# Antibody mutations against a bacteriophage head-tail adaptor

The target was a bacteriophage head-tail adaptor from Pleomorphomonadaceae.

Target sequence: MSEVVSIGALRHRLSVEEPVETADALGGATILHVVTGDTWAAIRAKSLAEKLDAADRLGGVVTHEIVLRADVSVRAGWRLSGGGRRFRVLSVASPNDGGGFLRCLAEEESG

Starting antibody Fv, each chain numbered sequentially: VH: QVQLVQSGAEVKKPGASVKVSCKASGYTLTDYSIHWVRQAPGQGLEWMGEINDLFDEINYNEKFNTRVTMTRDTSTSTVYMELSSLRSEDTAVYYCVLPGGGTSDGYKDYWGQGTTVTVSS VL: DIQLTQSPSFLSASVGDRVTITCSASTSVLDIEWYQQKPGKAPKLLIYTTDNLQSGVPSRFSGSGSGTEFTLTISSLQPEDFATYYCHQGLDNSWTFGQGTKLEIK

Structure prediction before any mutation:
Amino acid sequence: MSEVVSIGALRHRLSVEEPVETADALGGATILHVVTGDTWAAIRAKSLAEKLDAADRLGGVVTHEIVLRADVSVRAGWRLSGGGRRFRVLSVASPNDGGGFLRCLAEEESG
Amino acid sequence: QVQLVQSGAEVKKPGASVKVSCKASGYTLTDYSIHWVRQAPGQGLEWMGEINDLFDEINYNEKFNTRVTMTRDTSTSTVYMELSSLRSEDTAVYYCVLPGGGTSDGYKDYWGQGTTVTVSS
Amino acid sequence: DIQLTQSPSFLSASVGDRVTITCSASTSVLDIEWYQQKPGKAPKLLIYTTDNLQSGVPSRFSGSGSGTEFTLTISSLQPEDFATYYCHQGLDNSWTFGQGTKLEIK
Repeated sequence: MSEVVSIGALRHRLSVEEPVETADALGGATILHVVTGDTWAAIRAKSLAEKLDAADRLGGVVTHEIVLRADVSVRAGWRLSGGGRRFRVLSVASPNDGGGFLRCLAEEESG
Repeated sequence: QVQLVQSGAEVKKPGASVKVSCKASGYTLTDYSIHWVRQAPGQGLEWMGEINDLFDEINYNEKFNTRVTMTRDTSTSTVYMELSSLRSEDTAVYYCVLPGGGTSDGYKDYWGQGTTVTVSS
Repeated sequence: DIQLTQSPSFLSASVGDRVTITCSASTSVLDIEWYQQKPGKAPKLLIYTTDNLQSGVPSRFSGSGSGTEFTLTISSLQPEDFATYYCHQGLDNSWTFGQGTKLEIK
């Protein structure tokens, strides 16, 4: 990756977490969020007027747009986290033509 | 190396406008943001706003939102901040800032040298 | 609007002392930066993303915290550390600085 592609905008460090089902002792399943890596991110809160109706496809409300470098693997349903805050990824788009970014729409999880 | 070079000191009267330039050199710019921060004599740091190329937007501190205008000339790698209807309390050093993004080499933060704007009657 | 309040605003200490400066946010933030500023100079980044030491900054500086409460610690003050210190956050494309802590020699 070229060191001259982008500086300045990706200021936050987030963990990338894959949801993994594991069986529990009672015959059910537990979702674990397994860290697959860390990345730098730009994070932008969506205003109420800018919200997308993501409840239609992924069961969530878009609260943030998060931009990552495309050198990490992240998919809808995954989690991005940092500083005690957690963001559930609702969609991922790769609309760049040479910069290598992923644009994620995410819902911040309470709690 | 990355450098941010600002235009020179300005002396203005109340009611005038000032336009400060910030020229970036020493790197290829894509998807970056430039912030403006000012500091009045003996006072703390105050954020004025940003031009954010990654999200294609300009964000102003509400304190200044009707008096400040930020523009960019990408052909010259120059960003401008214009503050209108100047008052004596606008006397300050104005900094442009290219905030460090994370890279494999760590985190880098670049500040211009500062531009002193003096507003006096 | 996120507000950052530093404590103390003014601190007098001796060379060799351990100093702790706190930064309280009005709401939860993701991370905090710490800057050092000497008179007539632009601020210098010391700590990024709460607890990471910037290249070239002495190891006597450290940061910690999460949520709404953050600290900068200088483990053994040196003469060059007498300056003003600012905390900073940049969540949601809006920057906030603390009001500053002036650290003077006793």

Every structure and binding effect here was computed, not measured.

## Around target R11, H12 and R44

Step 1 paired H:G102→Y with L:G90→E (H: and L: mark the antibody's heavy and light chains; unprefixed residues are the target's). H:G102 had hydrogen-bonded through its backbone to L10 and R69, while L:G90 had only grazed H12. Predicted affinity stayed about level, and the baseline, our best design so far, stood. The glutamate formed a salt bridge with R11 and the tyrosine lay against W40, but the glycine's bonds vanished, so gains and losses may have canceled.

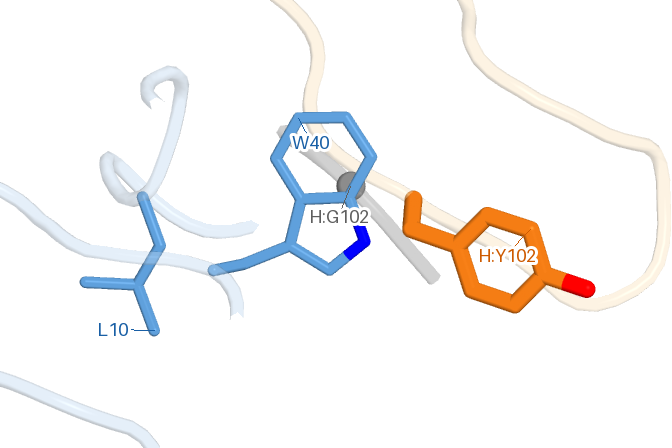
H:G102→Y near target L10 and W40, with the old side chain gray, the new one orange and target residues blue. These views use one predicted model apiece and draw its polar contacts as dashes; some don't hold up in repeat predictions, and the text doesn't count them.

In step 2, H:E57→A removed a salt bridge to R44, and L:D31→R replaced a hydrogen-bond partner of H12. The calculation strongly disfavored the pair and could not place the antibody reliably. Both mutations took acids from an arginine-rich surface, and one added a positive charge, so electrostatics was a plausible cause.

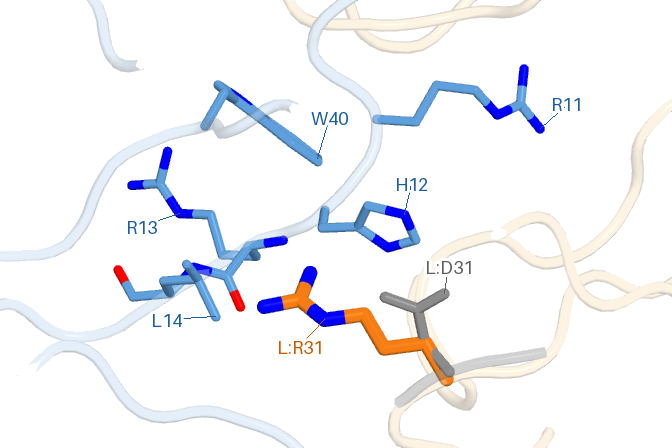
L:D31→R, overlaid on the earlier design's pose, with target R11, H12 and R13.

Step 3 combined H:F55→W, H:G101→I and L:D92→W. The phenylalanine had covered A42, I43, R44, E65 and V67, the glycine had skimmed I7, G8 and L10, and the aspartate had rested on A45. This variant was predicted to bind worse. H:W55 hydrogen-bonded to E65, H:I101 met L10 and L:W92 reached H64 and R85, but H:L54 lost A9. Perhaps the added bulk disturbed an already close fit.

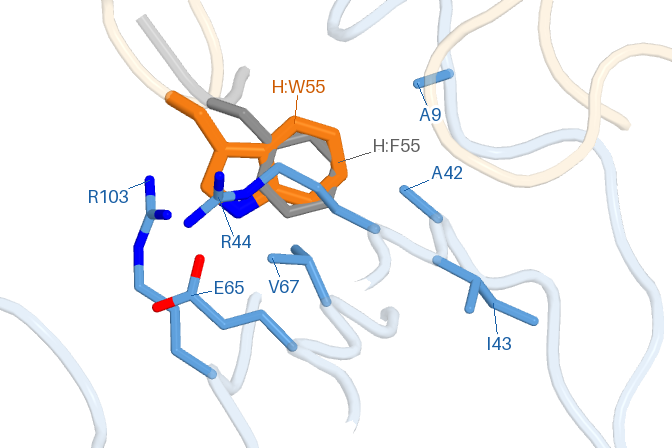
H:F55→W among target A42, I43, R44, E65 and V67.

## The target's N-terminus and the light-chain contacts

Step 4 brought H:Y27→R, H:T30→N and H:Y107→S. H:Y27 had lacked a lasting contact, H:T30 had brushed V5, S6 and I7, and H:Y107 had touched W40 and hydrogen-bonded to R11. The prediction hardly moved, so we kept the baseline. H:N30 made a backbone bond with S6, while neither H:R27 nor H:S107 engaged the target. R11 found other partners in H:D109 and L:Y35, which may explain why the tyrosine could be spared.

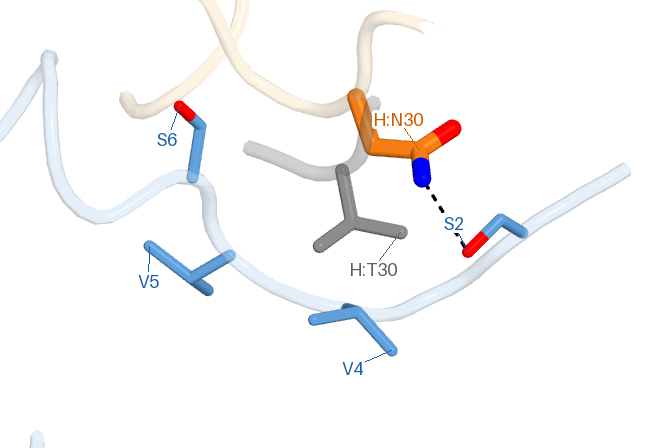
H:T30→N beside target V4, V5 and S6.

Next, step 5 tested H:D31→L, at a residue in faint contact with S6, I7, A9 and F101, and L:L91→R, at one packed against R85. Predicted affinity fell. The new leucine found no stable partner, and the new arginine sat close to R85, where repulsion between like charges probably contributed.

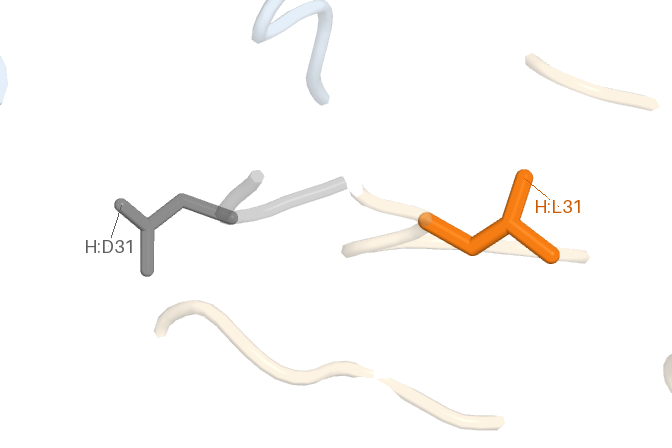
H:D31→L, with the old binder overlaid on the new pose and no target residue near enough to draw.

Step 6 changed two neighbors, L:L30→I and L:D31→I. The leucine had nestled among H12, L14, G82 and R85, and the aspartate had bonded to H12. A large predicted loss followed, with no trustworthy model of the complex. An isoleucine side chain cannot hydrogen-bond, and its branching near the backbone might fit the leucine's site poorly; either could have mattered.

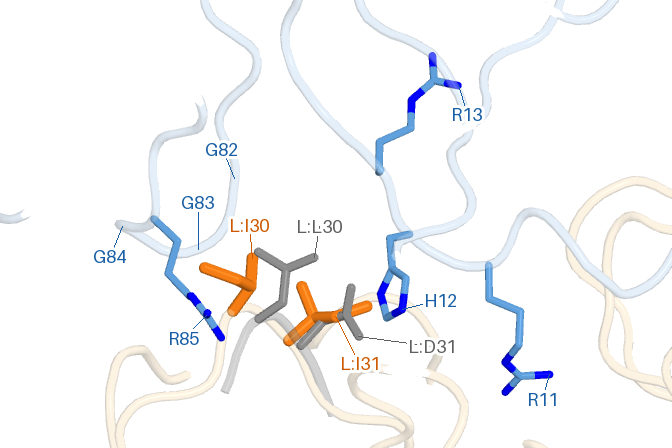
L:L30→I and L:D31→I, overlaid on the earlier design's pose, near target H12, G82 and R85.

For step 7, H:T28→S trimmed a side chain resting on V4, and L:D31→E lengthened the partner of H12. The calculation showed no clear preference, and the baseline stayed. The serine let go of V4, but the glutamate still bonded to H12, suggesting that an acid of either length could serve.

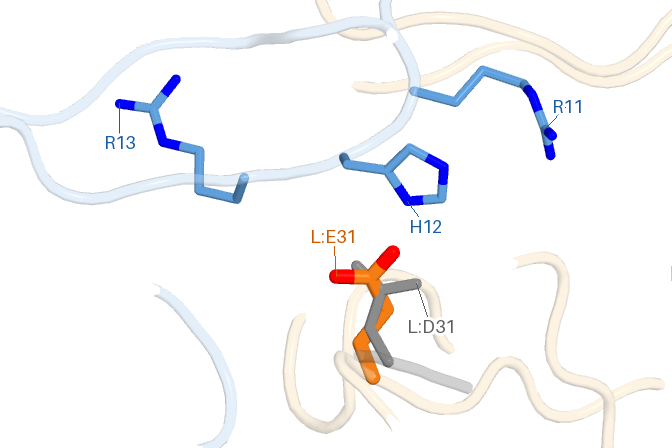
L:D31→E beside target R11, H12 and R13.

## CDR-H3 and the surrounding loops

Step 8 joined H:G102→Y with H:T103→S and L:L91→M. The glycine had bonded to L10 and R69, the threonine had barely reached W40 and R69, and the leucine had leaned on R85. The trio was predicted to bind better and became the baseline. Unlike in step 1, the tyrosine kept the backbone bond to L10 while packing against W40, and it also bonded to R69. H:S103 grazed I7, and L:M91 stayed on R85. Adding ring contact without sacrificing the backbone bond may have helped, though no mutation was tested alone.

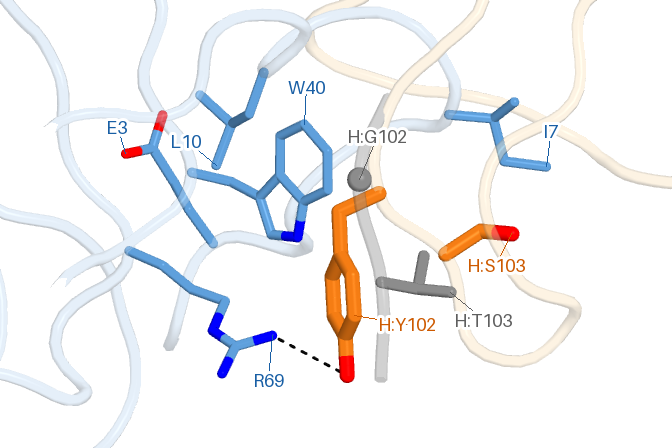
H:G102→Y and H:T103→S with target I7, L10, W40 and R69.

Step 9 tried H:Y102→S, H:Y107→D and L:D31→N. H:Y102 had engaged L10, W40 and R69, H:Y107 had touched W40, and L:D31 had bonded to H12. The calculation disfavored this set. H:D107 still met W40 and L:N31 still bonded to H12, but H:S102 kept only glancing contacts. Losing the ring and its backbone bond was a likely cost, possibly along with the light chain's lost charge.

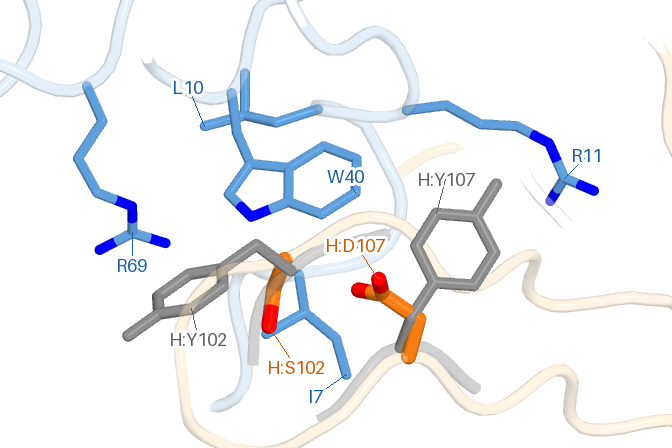
H:Y102→S and H:Y107→D near target L10, R11, W40 and R69.

In step 10, L:D31→N returned at the H12 contact, alongside H:F55→H, on the patch around A42 and V67, and H:P99→Y, which replaced a proline against G8 and R11. Predicted affinity fell sharply, and no dependable pose emerged. Since asparagine had preserved the H12 bond in step 9, suspicion fell more on the polar histidine over a partly hydrophobic patch, or on a tyrosine too large for the proline's space.

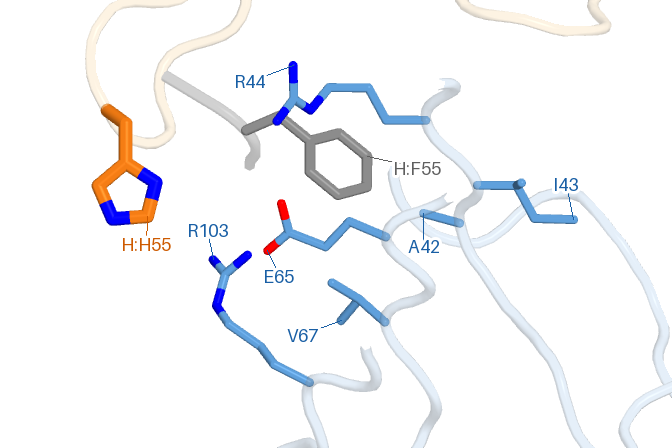
H:F55→H, overlaid on the earlier design's pose, with target A42, I43, R44, E65 and V67.

Step 11 made H:Y107→A, removing a ring from W40, and L:S28→K, where the serine had touched R85 and bonded to it through its backbone. The result was a predicted gain, and both mutations were carried forward. The lysine kept that bond and extended its packing to G84. The alanine made no lasting contact, but H:Y102 traded R69 for packing and a hydrogen bond with R11. Removing one tyrosine may have made room for the other.

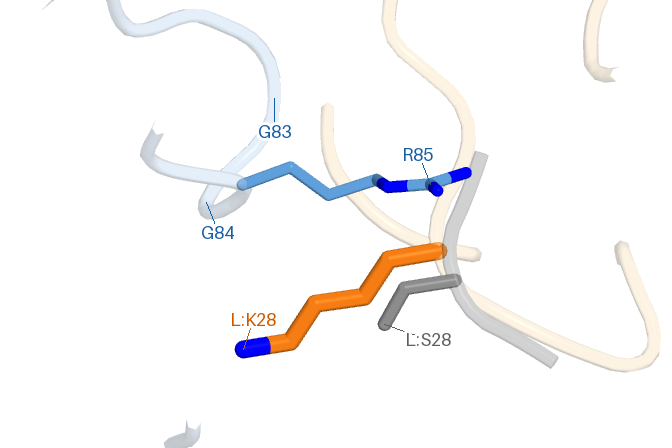
L:S28→K beside target G83, G84 and R85.

Step 12 restored three starting residues through H:Y102→G, H:S103→T and L:K28→S. The tyrosine had held L10, R11 and W40, the serine had skimmed W40, and the lysine had lain along G84 and R85. This combination was predicted to bind worse. Backbone bonds to L10 and R85 survived and H:T103 reached S6, but the contacts with G84 and those of the ring were gone. That suggested side-chain packing added something beyond the backbone bonds.

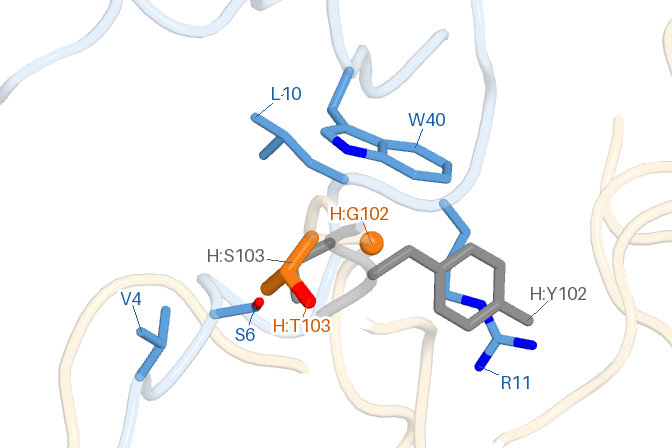
H:Y102→G and H:S103→T with target S6, L10, R11 and W40.

Step 13 coupled H:P99→A, at a residue touching R11, with L:G90→E, at the glycine that had grazed H12. Predicted affinity rose, making this the baseline. The alanine stayed against R11, and the glutamate packed on that arginine and formed a salt bridge with it. Meanwhile H:Y27 and H:L98 closed on I7, and H:G101 made a backbone bond to it. Releasing the proline's constraint may have let the loop settle. The same glutamate had brought no net change in step 1, so its value might depend on its surroundings.

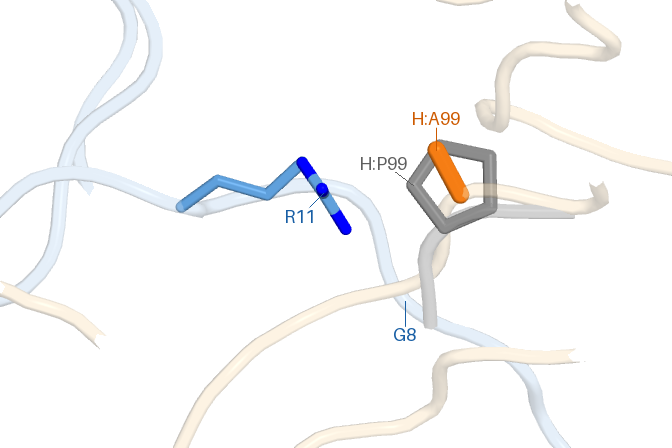
H:P99→A beside target G8 and R11.

In step 14 came H:Y102→F and H:S103→N. The tyrosine had bonded to L10 and R11 and packed against R11 and W40; the serine had scarcely touched W40. Predicted binding was essentially unchanged, and neither mutation was kept. Phenylalanine preserved the packing and the L10 bond, and asparagine met W40, while the hydrogen bonds from H:Y102 to R11 and from H:G101 to I7 disappeared. The ring seemed to matter more than its hydroxyl.

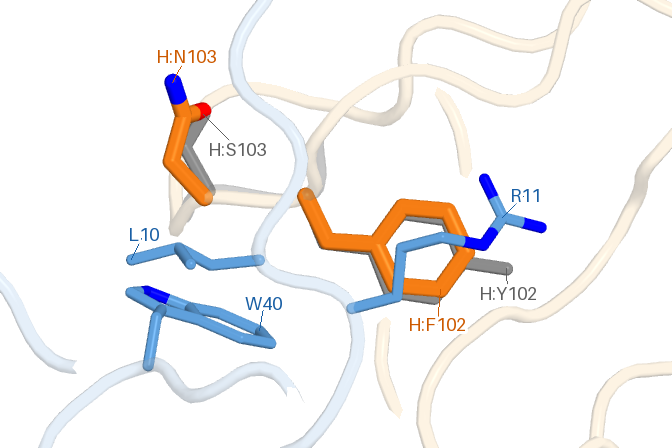
H:Y102→F and H:S103→N with target L10, R11 and W40.

Step 15 introduced H:Y110→D, at a residue lightly touching I7, and L:D31→F, at the hydrogen bond to H12. The variant was predicted to bind far worse. The phenylalanine packed against R11 and H12 without that bond, and the aspartate made no stable contact. H:Y27, H:G101 and H:K108 all lost hold of I7, so the damage may have come from both sites.

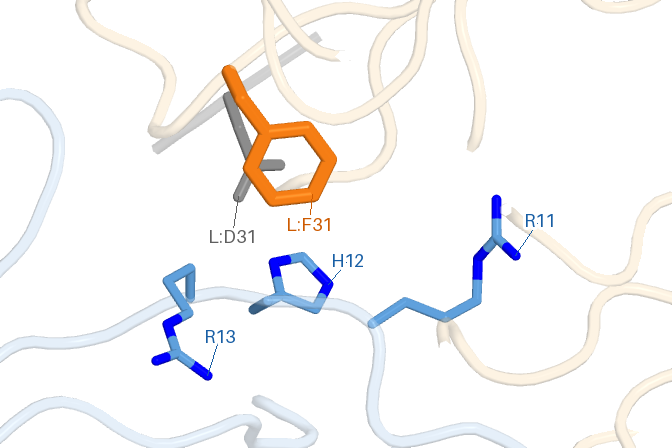
L:D31→F against target R11, H12 and R13.

## The interface as a whole

The best design came from step 13 and was predicted to bind far better than the start, with a confidently modeled interface. It carried H:P99→A, H:G102→Y, H:T103→S, H:Y107→A, L:S28→K, L:G90→E and L:L91→M.

Final sequence: VH: QVQLVQSGAEVKKPGASVKVSCKASGYTLTDYSIHWVRQAPGQGLEWMGEINDLFDEINYNEKFNTRVTMTRDTSTSTVYMELSSLRSEDTAVYYCVLAGGYSSDGAKDYWGQGTTVTVSS VL: DIQLTQSPSFLSASVGDRVTITCSASTKVLDIEWYQQKPGKAPKLLIYTTDNLQSGVPSRFSGSGSGTEFTLTISSLQPEDFATYYCHQEMDNSWTFGQGTKLEIK

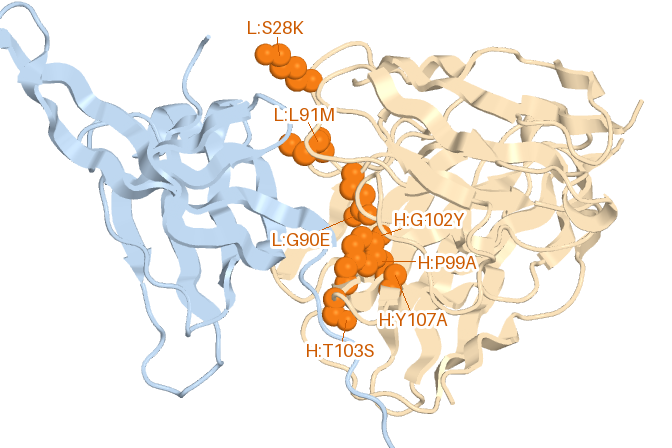
The final complex, with the target pale blue, the antibody pale orange and side chains that differ from the start as orange spheres.

So what did this target want? With mutations always tested in groups, each preference remained an inference. The predictions favored acids facing its arginines and histidine: L:E90 at R11, H:E57 at R44, and aspartate or glutamate at L:31 for H12. They favored an aromatic ring at H:102, against R11 and W40 with its backbone bonded to L10, and small residues at H:99 and H:107. The target's N-terminal stretch was held by backbone bonds, including those of H:G101, and by packing around I7. H:L54 and H:F55 covered the patch around V67, L:L30 lay against H12 and L14, and the long side chains of L:K28 and L:M91 flanked R85.

The combinations to avoid, by these predictions, were those that removed the acid at L:31 or H:57, put arginine at L:91, swapped H:F55 for histidine or tryptophan, added bulk at H:99 or H:101, stripped the ring from H:102, or broke up the contacts around I7.